Substitutions in an antibody against a HigA antidote protein

The target is a HigA family addiction module antidote protein from an unclassified Stenotrophomonas. Its sequence is: MSNVTSLLPVRPGTFLVEKYMVPMGISIDELATDLRVSPALVADIIAGRKGVSAETAMRLGRYFRTTYQFWFQMQLDYDMHDARIKYADSVDRIEPMEGRKVPPSADVLRFRR

The site lies near the target's N-terminus, on several helices and their adjoining loops. The binder is an antibody Fv, which starts as: VH: DVQLQESGPSLVKPSQTLSLTCSVTGDLSRFFYLSWIRKFPGNRLEYMGYVLVFGSTYYNPSLKSRISITRDTSKNQYYLDLNSVTTEDTATYYCANSLPAYWGQGTLVTVSA VL: DIVLTQSPATLSVTPGNSVSLSCRASQSVEMFLHWYQQKSHESPRLLIKAAEKKASGIPSRFSGSGSGTDFTLSINSVETEDFGMYFCQQSDSSPATFGGGTKLEIK

Here is the predicted structure of the unmutated complex.
């Protein structure tokens, strides 16, 4: 929550191009081959036509030696920021559910091992 | 393959704007960015910046607000504008791609009164 | 900015002999160091990317090595077509920067 409101997140495709592909001279075809995906998928991601899926995030993380979550979290942060800009007013019109009790105490949750 | 060709004036007066065009032809299916690089007398190379086909730009901080790199994707042309030039901006200007692996032929621009 | 220092500035060699060109970075650039060749009246040509990976079409006599701050371009059995300028470039830190070049000339 606080990350989205305090940061200006970047689209993963933009990050991919600016931090890896341009500086390292990696072509679309070279990256697609190394990730074992289609060149079309790589082109769509860098153009912003597609987001990074969890599977693609795992492939990027393996290849660039990041955590698998690194790319997917960046996508999440971007999507939440974008959604806030677009939908905050309509979401604010939803009335919170009344009367919902919280789950039983933390002791019950600890037994789920 | 991709072919790059620079065009523009060979002489610019101090304080004016240097404007160059890079025309891009060939197989553009994997073309996603265009860089500008200049070579000063004495063989010193400077990376000036790039523009992505999709609009984002990067500029060398040494050029600050003097530089603008733009494009017209319908014409496959990319533009360099450098404002407030001095004799120190005399150089051979190249457009380039892929780290870069593809370079235009270069165009000498002389800045003199 | 990261300063790349190339040495020697000029290297004279008889064709058939082997040479090594040095590029030293002012701070680590990891493996993000690239080598270019520029012959007289030509545009630069990428030889080696990411310290050791030959670009497409580059003859086997060219090789690169190093990481961090010290990098070497090696040319085994120099041919007459190899004479010209050689530049290193780093892309680890913005802005990307180039070395001052080494001129390879006939002895």
């Amino acid at each position: 929550m606080s990350n989205v409101t305090s940061l200006l997140p970047v689209r993963p495709g933009t990050f991919l191009v600016e931090k890896y592909m341009v500086p390292m001279g990696i072509s679309i075809d070279e990256l697609a081959t190394d990730l074992r995906v289609s060149p079309a998928l790589v082109a769509d991601i860098i153009a912003g036509r597609k987001g990074v899926s969890a599977e693609t995030a795992m492939r990027l993380g393996r290849y660039f030696r990041t955590t698998y979550q690194f790319w997917f979290q960046m996508q999440l942060d971007y999507d939440m920021h974008d959604a806030r800009i677009k939908y905050a007013d309509s979401v604010d019109r939803i009335e919170p559910m009344e009367g919902r009790k919280v789950p039983p105490s933390a002791d019950v949750l600890r037994f789920r091992r | 393959d991709v072919q790059l060709q620079e065009s523009g004036p060979s002489l610019v007066k101090p304080s004016q704007t240097l404007s160059l065009t890079c025309s891009v032809t060939g197989d553009l299916s994997r073309f996603f960015y265009l860089s500008w690089i200049r070579k000063f007398p004495g063989n010193r190379l400077e990376y000036m910046g790039y523009v992505l086909v999709f609009g984002s730009t990067y500029y060398n901080p040494s050029l600050k607000s003097r530089i603008s790199i733009t494009r017209d994707t319908s014409k496959n042309q990319y533009y360099l504008d450098l404002n407030s030039v001095t004799t120190e901006d005399t150089a051979t200007y190249y457009c380039a791609n892929s780290l870069p692996a593809y370079w235009g032929q270069g165009t000498l621009v002389t800045v003199s009164a | 900015d990261i300063v790349l220092t190339q040495s020697p500035a000029t290297l004279s060699v008889t064709p058939g002999n082997s040479v090594s060109l040095s590029c030293r970075a002012s701070q680590s650039v990891e493996m993000f160091l690239h080598w270019y060749q520029q012959k007289s009246h030509e545009s630069p040509r990428l030889l080696i990317k990411a310290a050791e990976k030959k670009a497409s079409g580059i003859p086997s006599r060219f090789s690169g090595s190093g990481s961090g701050t010290d990098f070497t371009l090696s040319i085994n059995s120099v041919e007459t077509e190899d004479f010209g300028m050689y530049f290193c470039q780093q892309s680890d830190s913005s802005p990307a920067t180039f070395g001052g070049g080494t001129k390879l000339e006939i002895k």

Nothing here is measured in an assay; structures and binding effects alike are computed. Antibody residues carry HC (heavy chain) or LC (light chain), and unprefixed residues are the target's. Numbering is sequential along each chain. Each step modifies the incumbent, the best design so far.

HC Y50 rests against V22, while LC S91 touches P23 and hydrogen bonds to its backbone. In which direction do HC Y50D and LC S91F push predicted binding? Steeply downward, so both are dropped. The variant cannot be placed reliably on the target. A charge beside valine or crowding at the proline could be responsible.

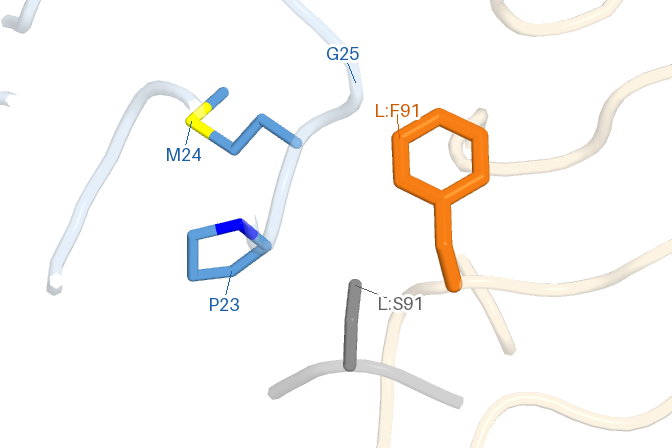
LC S91F near P23, M24 and G25, with the old side chain gray, the new one orange and target residues blue. Only one of the repeated predictions is pictured each time, with dashes for its possible hydrogen bonds; a bond that most other predictions lack is treated as absent in the text.

LC F32 lies against M24. LC K49 hydrogen bonds to the G25 backbone and forms a salt bridge with E30. Do LC F32W and LC K49M tend to improve or spoil binding? They are predicted to spoil it badly and are discarded. The pose is uncertain, but methionine cannot make lysine's polar bonds, and tryptophan may be too large.

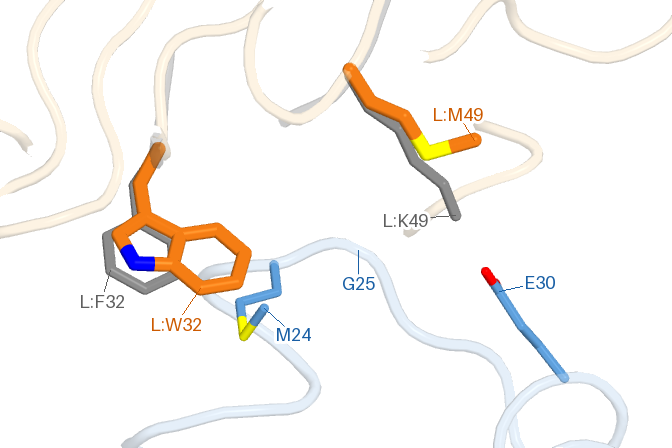
LC K49M and LC F32W, overlaid on the incumbent's pose, near M24, G25 and E30.

HC Y33 contacts V22, and LC K49 still holds G25 and E30. Is a variant with HC Y33W and LC K49L going to bind worse? Yes, far worse in the prediction, and the incumbent stays. No dependable pose emerges. Leucine also forfeits the salt bridge, though the larger ring beside V22 may share the blame.

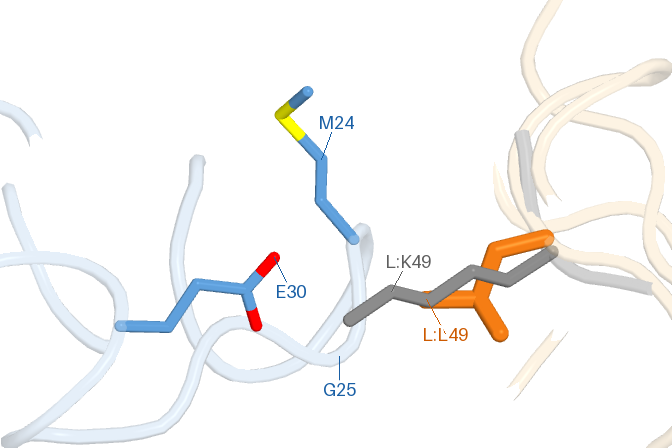
LC K49L, overlaid on the incumbent's pose, near M24, G25 and E30.

HC L52 sits against V17. Is binding better after HC L52M, paired with LC K49R at the G25 and E30 contact? No, it is predicted to be worse, and neither is kept. Both substitutions preserve the general chemistry, and without a trustworthy pose the loss is unexplained.

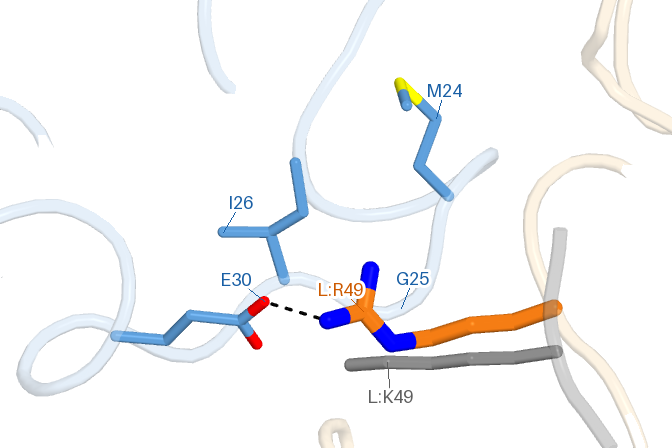
LC K49R near M24, G25, I26 and E30.

HC R30 lies along I28, D29 and P39, forming a salt bridge with D29, while HC L99 meets G25. What is the expected affinity change for HC R30T with HC L99F? A large decrease, so the pair is rejected. The new contacts are unclear; a lost charge pair and excess bulk at G25 are both plausible causes.

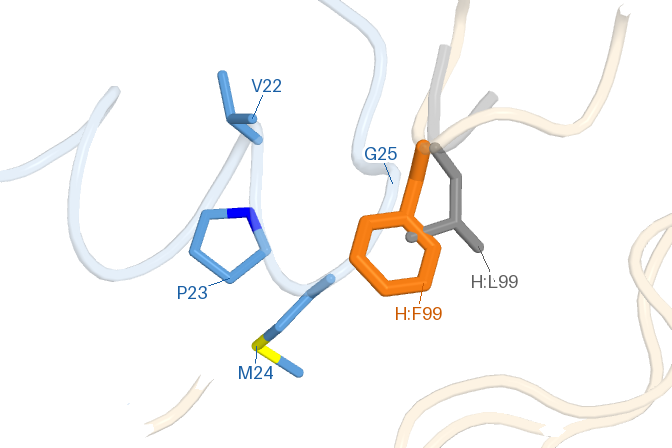
HC L99F near V22, P23, M24 and G25.

HC F32 nestles among V17, M21, I28 and I46, and HC F54 covers I46 and A47. Is complex formation favoured or disfavoured by HC F32K with HC F54P? Strongly disfavoured, as modelled, and the starting design remains. No pose is convincing. Lysine probably suits the hydrophobic patch poorly, and proline may distort CDR-H2.

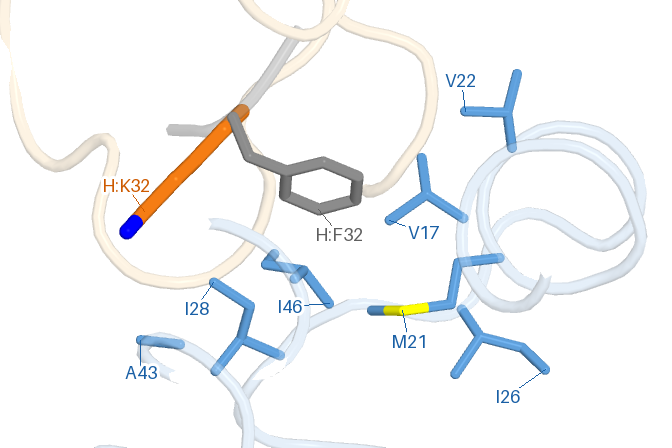
HC F32K, overlaid on the incumbent's pose, near V17, M21, I28 and I46.

In which direction does HC F54N, replacing the ring on I46 and A47, push predicted binding? Upward, and this variant becomes the incumbent. Asparagine keeps contact with A47 and hydrogen bonds to T14. HC L52 also reaches T14, while HC Y50 leaves V22. This edge of the site apparently rewards a small polar partner over a hydrophobic ring.

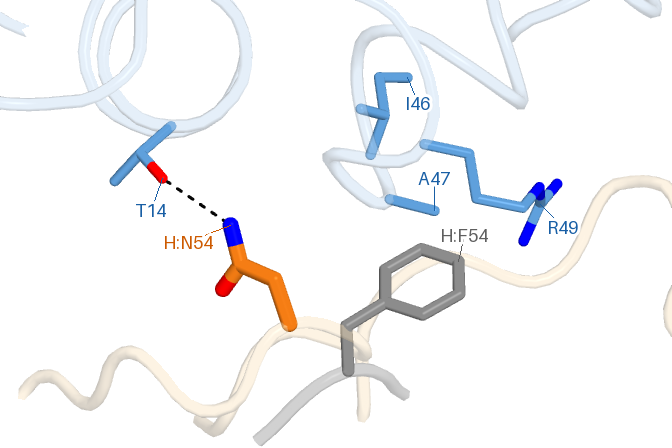
HC F54N near T14, I46, A47 and R49.

HC L99 touches G25, and LC F32 touches M24. Do HC L99V and LC F32A tend to improve or spoil binding? They improve predicted binding greatly, and both carry forward. Valine stays on G25, while alanine only grazes P23 and M24. LC H34 now contacts M24 and recovers a hydrogen bond to the P23 backbone. Smaller side chains may let this stretch of the target settle closer, although neither substitution can be credited alone.

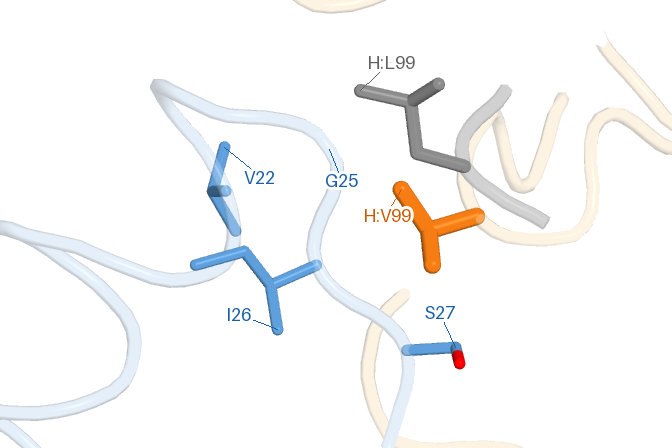
HC L99V near V22, G25, I26 and S27.

HC S56 only brushes T14 and E18, and LC K49 engages G25 and E30. Is a variant with HC S56Y and LC K49R going to bind worse? No, about equally by prediction, so the incumbent stays. Tyrosine lies against T14 and E18 and hydrogen bonds to E18. Arginine keeps lysine's contacts and adds a bond to the M24 backbone, and LC K53 pairs with E30. The added bonds may merely repay the cost of shedding water.

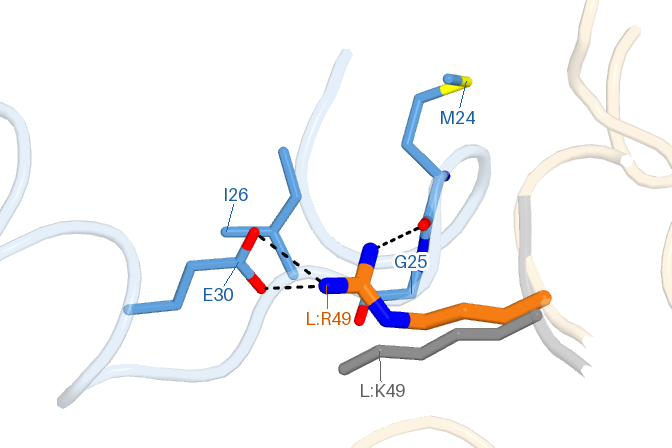
LC K49R beside M24, G25, I26 and E30.

HC Y58 contacts M1, and LC S91 touches P23 and bonds to its backbone. Is binding better after HC Y58L and LC S91A, or not? Predicted binding is better, yes, and both are adopted. Leucine rests on E18. Alanine gives up the hydrogen bond but stays against P23, while LC A32 closes on P23 and LC A50 on M24. A snugger nonpolar fit may outweigh the lost bond.

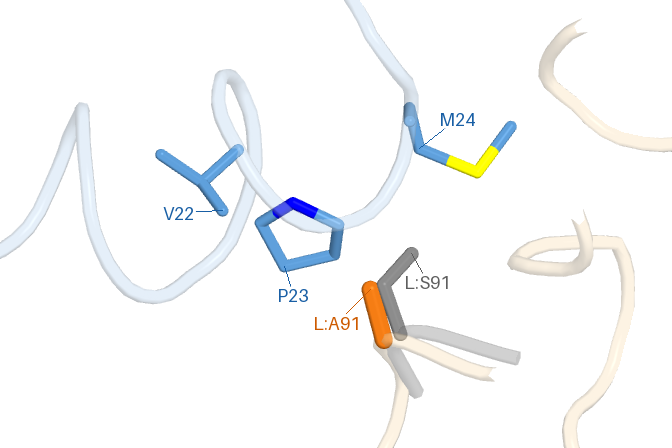
LC S91A near V22, P23 and M24.

HC N54 now touches R11 and A47 and hydrogen bonds to T14 and the I46 backbone. HC R30 retains its salt bridge to D29. What is the expected affinity change for HC R30N with HC N54F? A decrease, so neither is retained. HC N30 hydrogen bonds to I28 and D29 but lacks the salt bridge and the P39 contact. The restored ring covers I46 and A47 without polar bonds, and its neighbours lose contact with T14, E18 and A47. Either substitution could account for the decline.

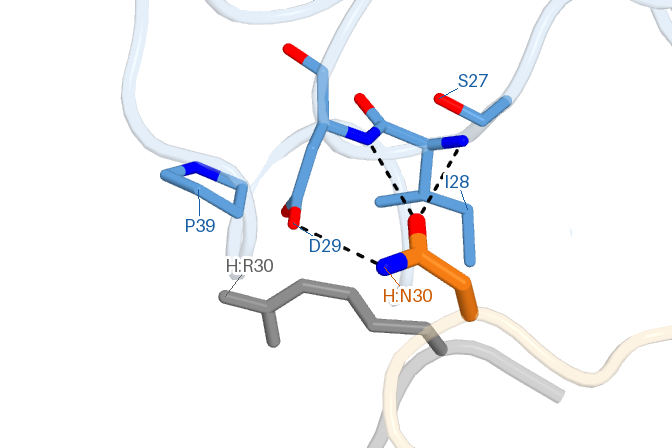
HC R30N near S27, I28, D29 and P39.

HC S56 now touches and hydrogen bonds to T14, while LC D92 has no lasting target contact. Is complex formation favoured or disfavoured by HC S56D with LC D92K? Favoured, as computed, and both join the incumbent. Aspartate keeps the T14 contacts, the HC T57 backbone gains a hydrogen bond to N3, and HC Y50 slips off E18. The lysine sits near K19, a like charge, which does not explain a gain. Aspartate may suit nearby R11, but its effect is not isolated.

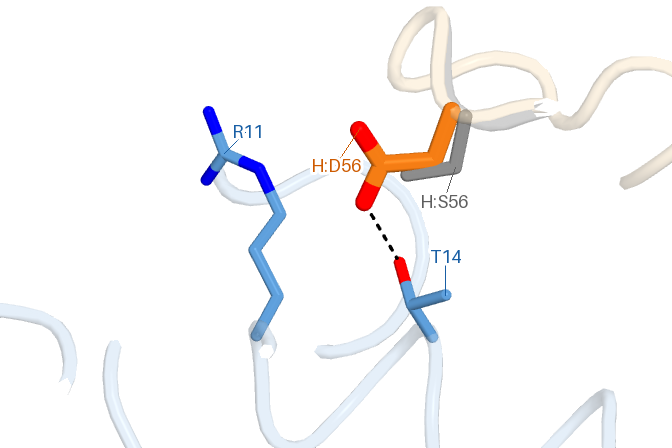
HC S56D near R11 and T14.

HC Y50 now skims V17, E18 and V22, and HC V53 rests on A47. In which direction do HC Y50F and HC V53L push predicted binding? Sharply downward, and both are dropped. Phenylalanine meets E18 and leucine stays on A47, while the bond to N3 disappears and LC K92 moves away from K19. CDR-H2 may shift, but these contacts hardly explain so large a loss.

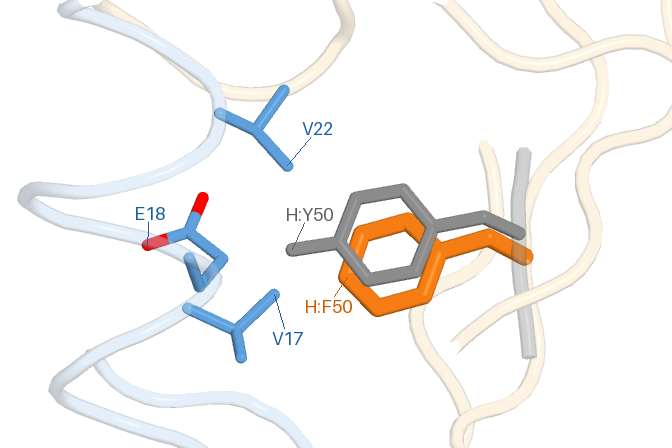
HC Y50F near V17, E18 and V22.

HC F32 still occupies the patch of V17, M21, I28 and I46. Does HC F32Y tend to improve or spoil binding? It seems to do neither in the prediction, so phenylalanine stays. Tyrosine keeps those contacts and hydrogen bonds to the I26 backbone, but HC V99 loses touch with I26. The ring probably does the work, with the hydroxyl's gain and cost cancelling.

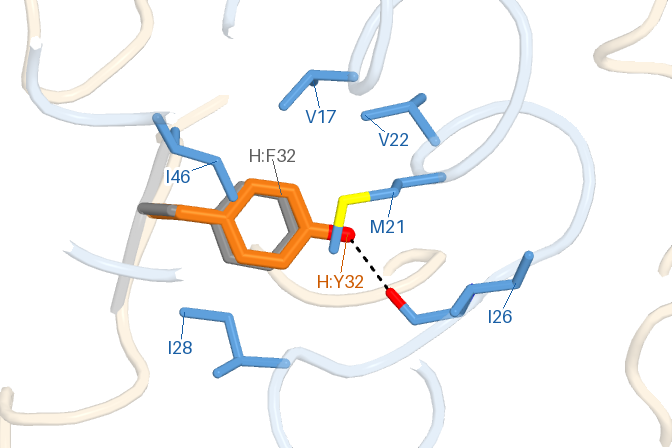
HC F32Y near V17, M21, I26, I28 and I46.

HC R30 spans I28, D29 and P39, and HC T57 bonds to N3 through its backbone. Is a variant with HC R30S and HC T57I going to bind worse? Yes, it is expected to, and it is set aside. Serine scarcely reaches I28, and isoleucine finds no stable partner. HC Y33 gains V17 and HC Y50 bonds to E18, but HC L58 loses E18, LC M31 loses M24 and LC H34 loses its P23 bond. The missing D29 salt bridge is a likely contributor.

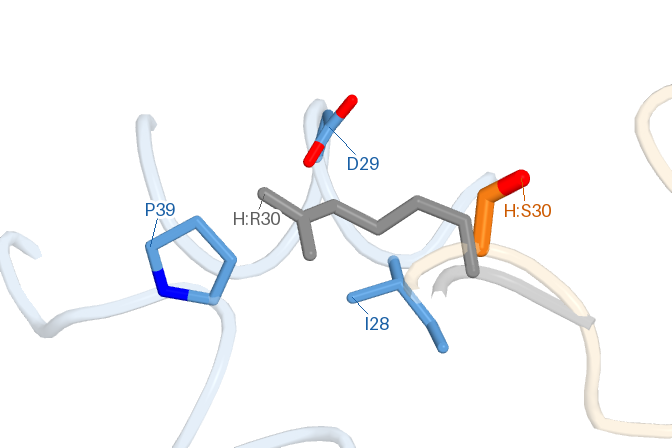
HC R30S near I28, D29 and P39.

HC F32 fills its hydrophobic patch, and HC N54 bonds to T14 and I46 while touching R11 and A47. Is binding better after HC F32Y and HC N54M, or not? It is predicted to be worse, and the incumbent stands. Tyrosine again bonds to I26, whereas methionine keeps only A47. Neighbouring contacts with T14, A47 and N3 vanish, and although HC Y50 bonds to E18, HC D56 comes near that like charge. Since HC F32Y alone is neutral, HC N54M is the likely cause, presumably through the lost hydrogen bonds.

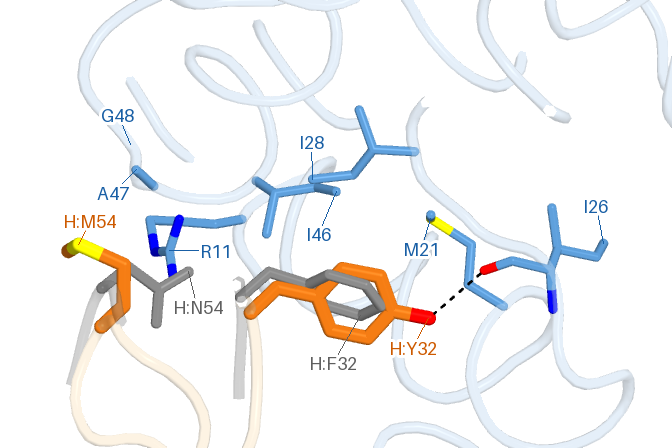
HC F32Y and HC N54M near R11, M21, I26, I28, I46 and A47.

The best design carries HC F54N, HC S56D, HC Y58L, HC L99V, LC F32A, LC S91A and LC D92K. It has a confidently modelled interface and is predicted to bind far better than the start. Its sequence is: VH: DVQLQESGPSLVKPSQTLSLTCSVTGDLSRFFYLSWIRKFPGNRLEYMGYVLVNGDTLYNPSLKSRISITRDTSKNQYYLDLNSVTTEDTATYYCANSVPAYWGQGTLVTVSA VL: DIVLTQSPATLSVTPGNSVSLSCRASQSVEMALHWYQQKSHESPRLLIKAAEKKASGIPSRFSGSGSGTDFTLSINSVETEDFGMYFCQQAKSSPATFGGGTKLEIK

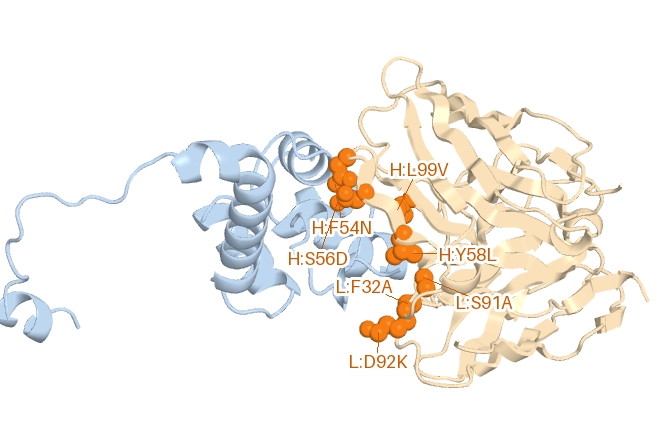
The final complex, with the target pale blue, the antibody pale orange and substituted side chains as orange spheres.

The predictions favour an aromatic ring at HC 32 against V17, M21, I28 and I46, and positive charges at HC 30 and LC 49 facing D29 and E30. Near T14 they favour compact hydrogen bonding groups, namely asparagine at HC 54 and, less certainly, aspartate at HC 56. Along P23, M24 and G25 they favour small nonpolar residues, with valine at HC 99 and alanine at LC 32 and LC 91, beside the backbone bond from LC H34.

They argue against large rings along that stretch, charge in the hydrophobic patch, loss of either salt bridge, hydrophobic replacements for HC N54, and HC Y50F combined with HC V53L. Most of these preferences rest on paired substitutions, so the case for asparagine at HC 54 is the firmest.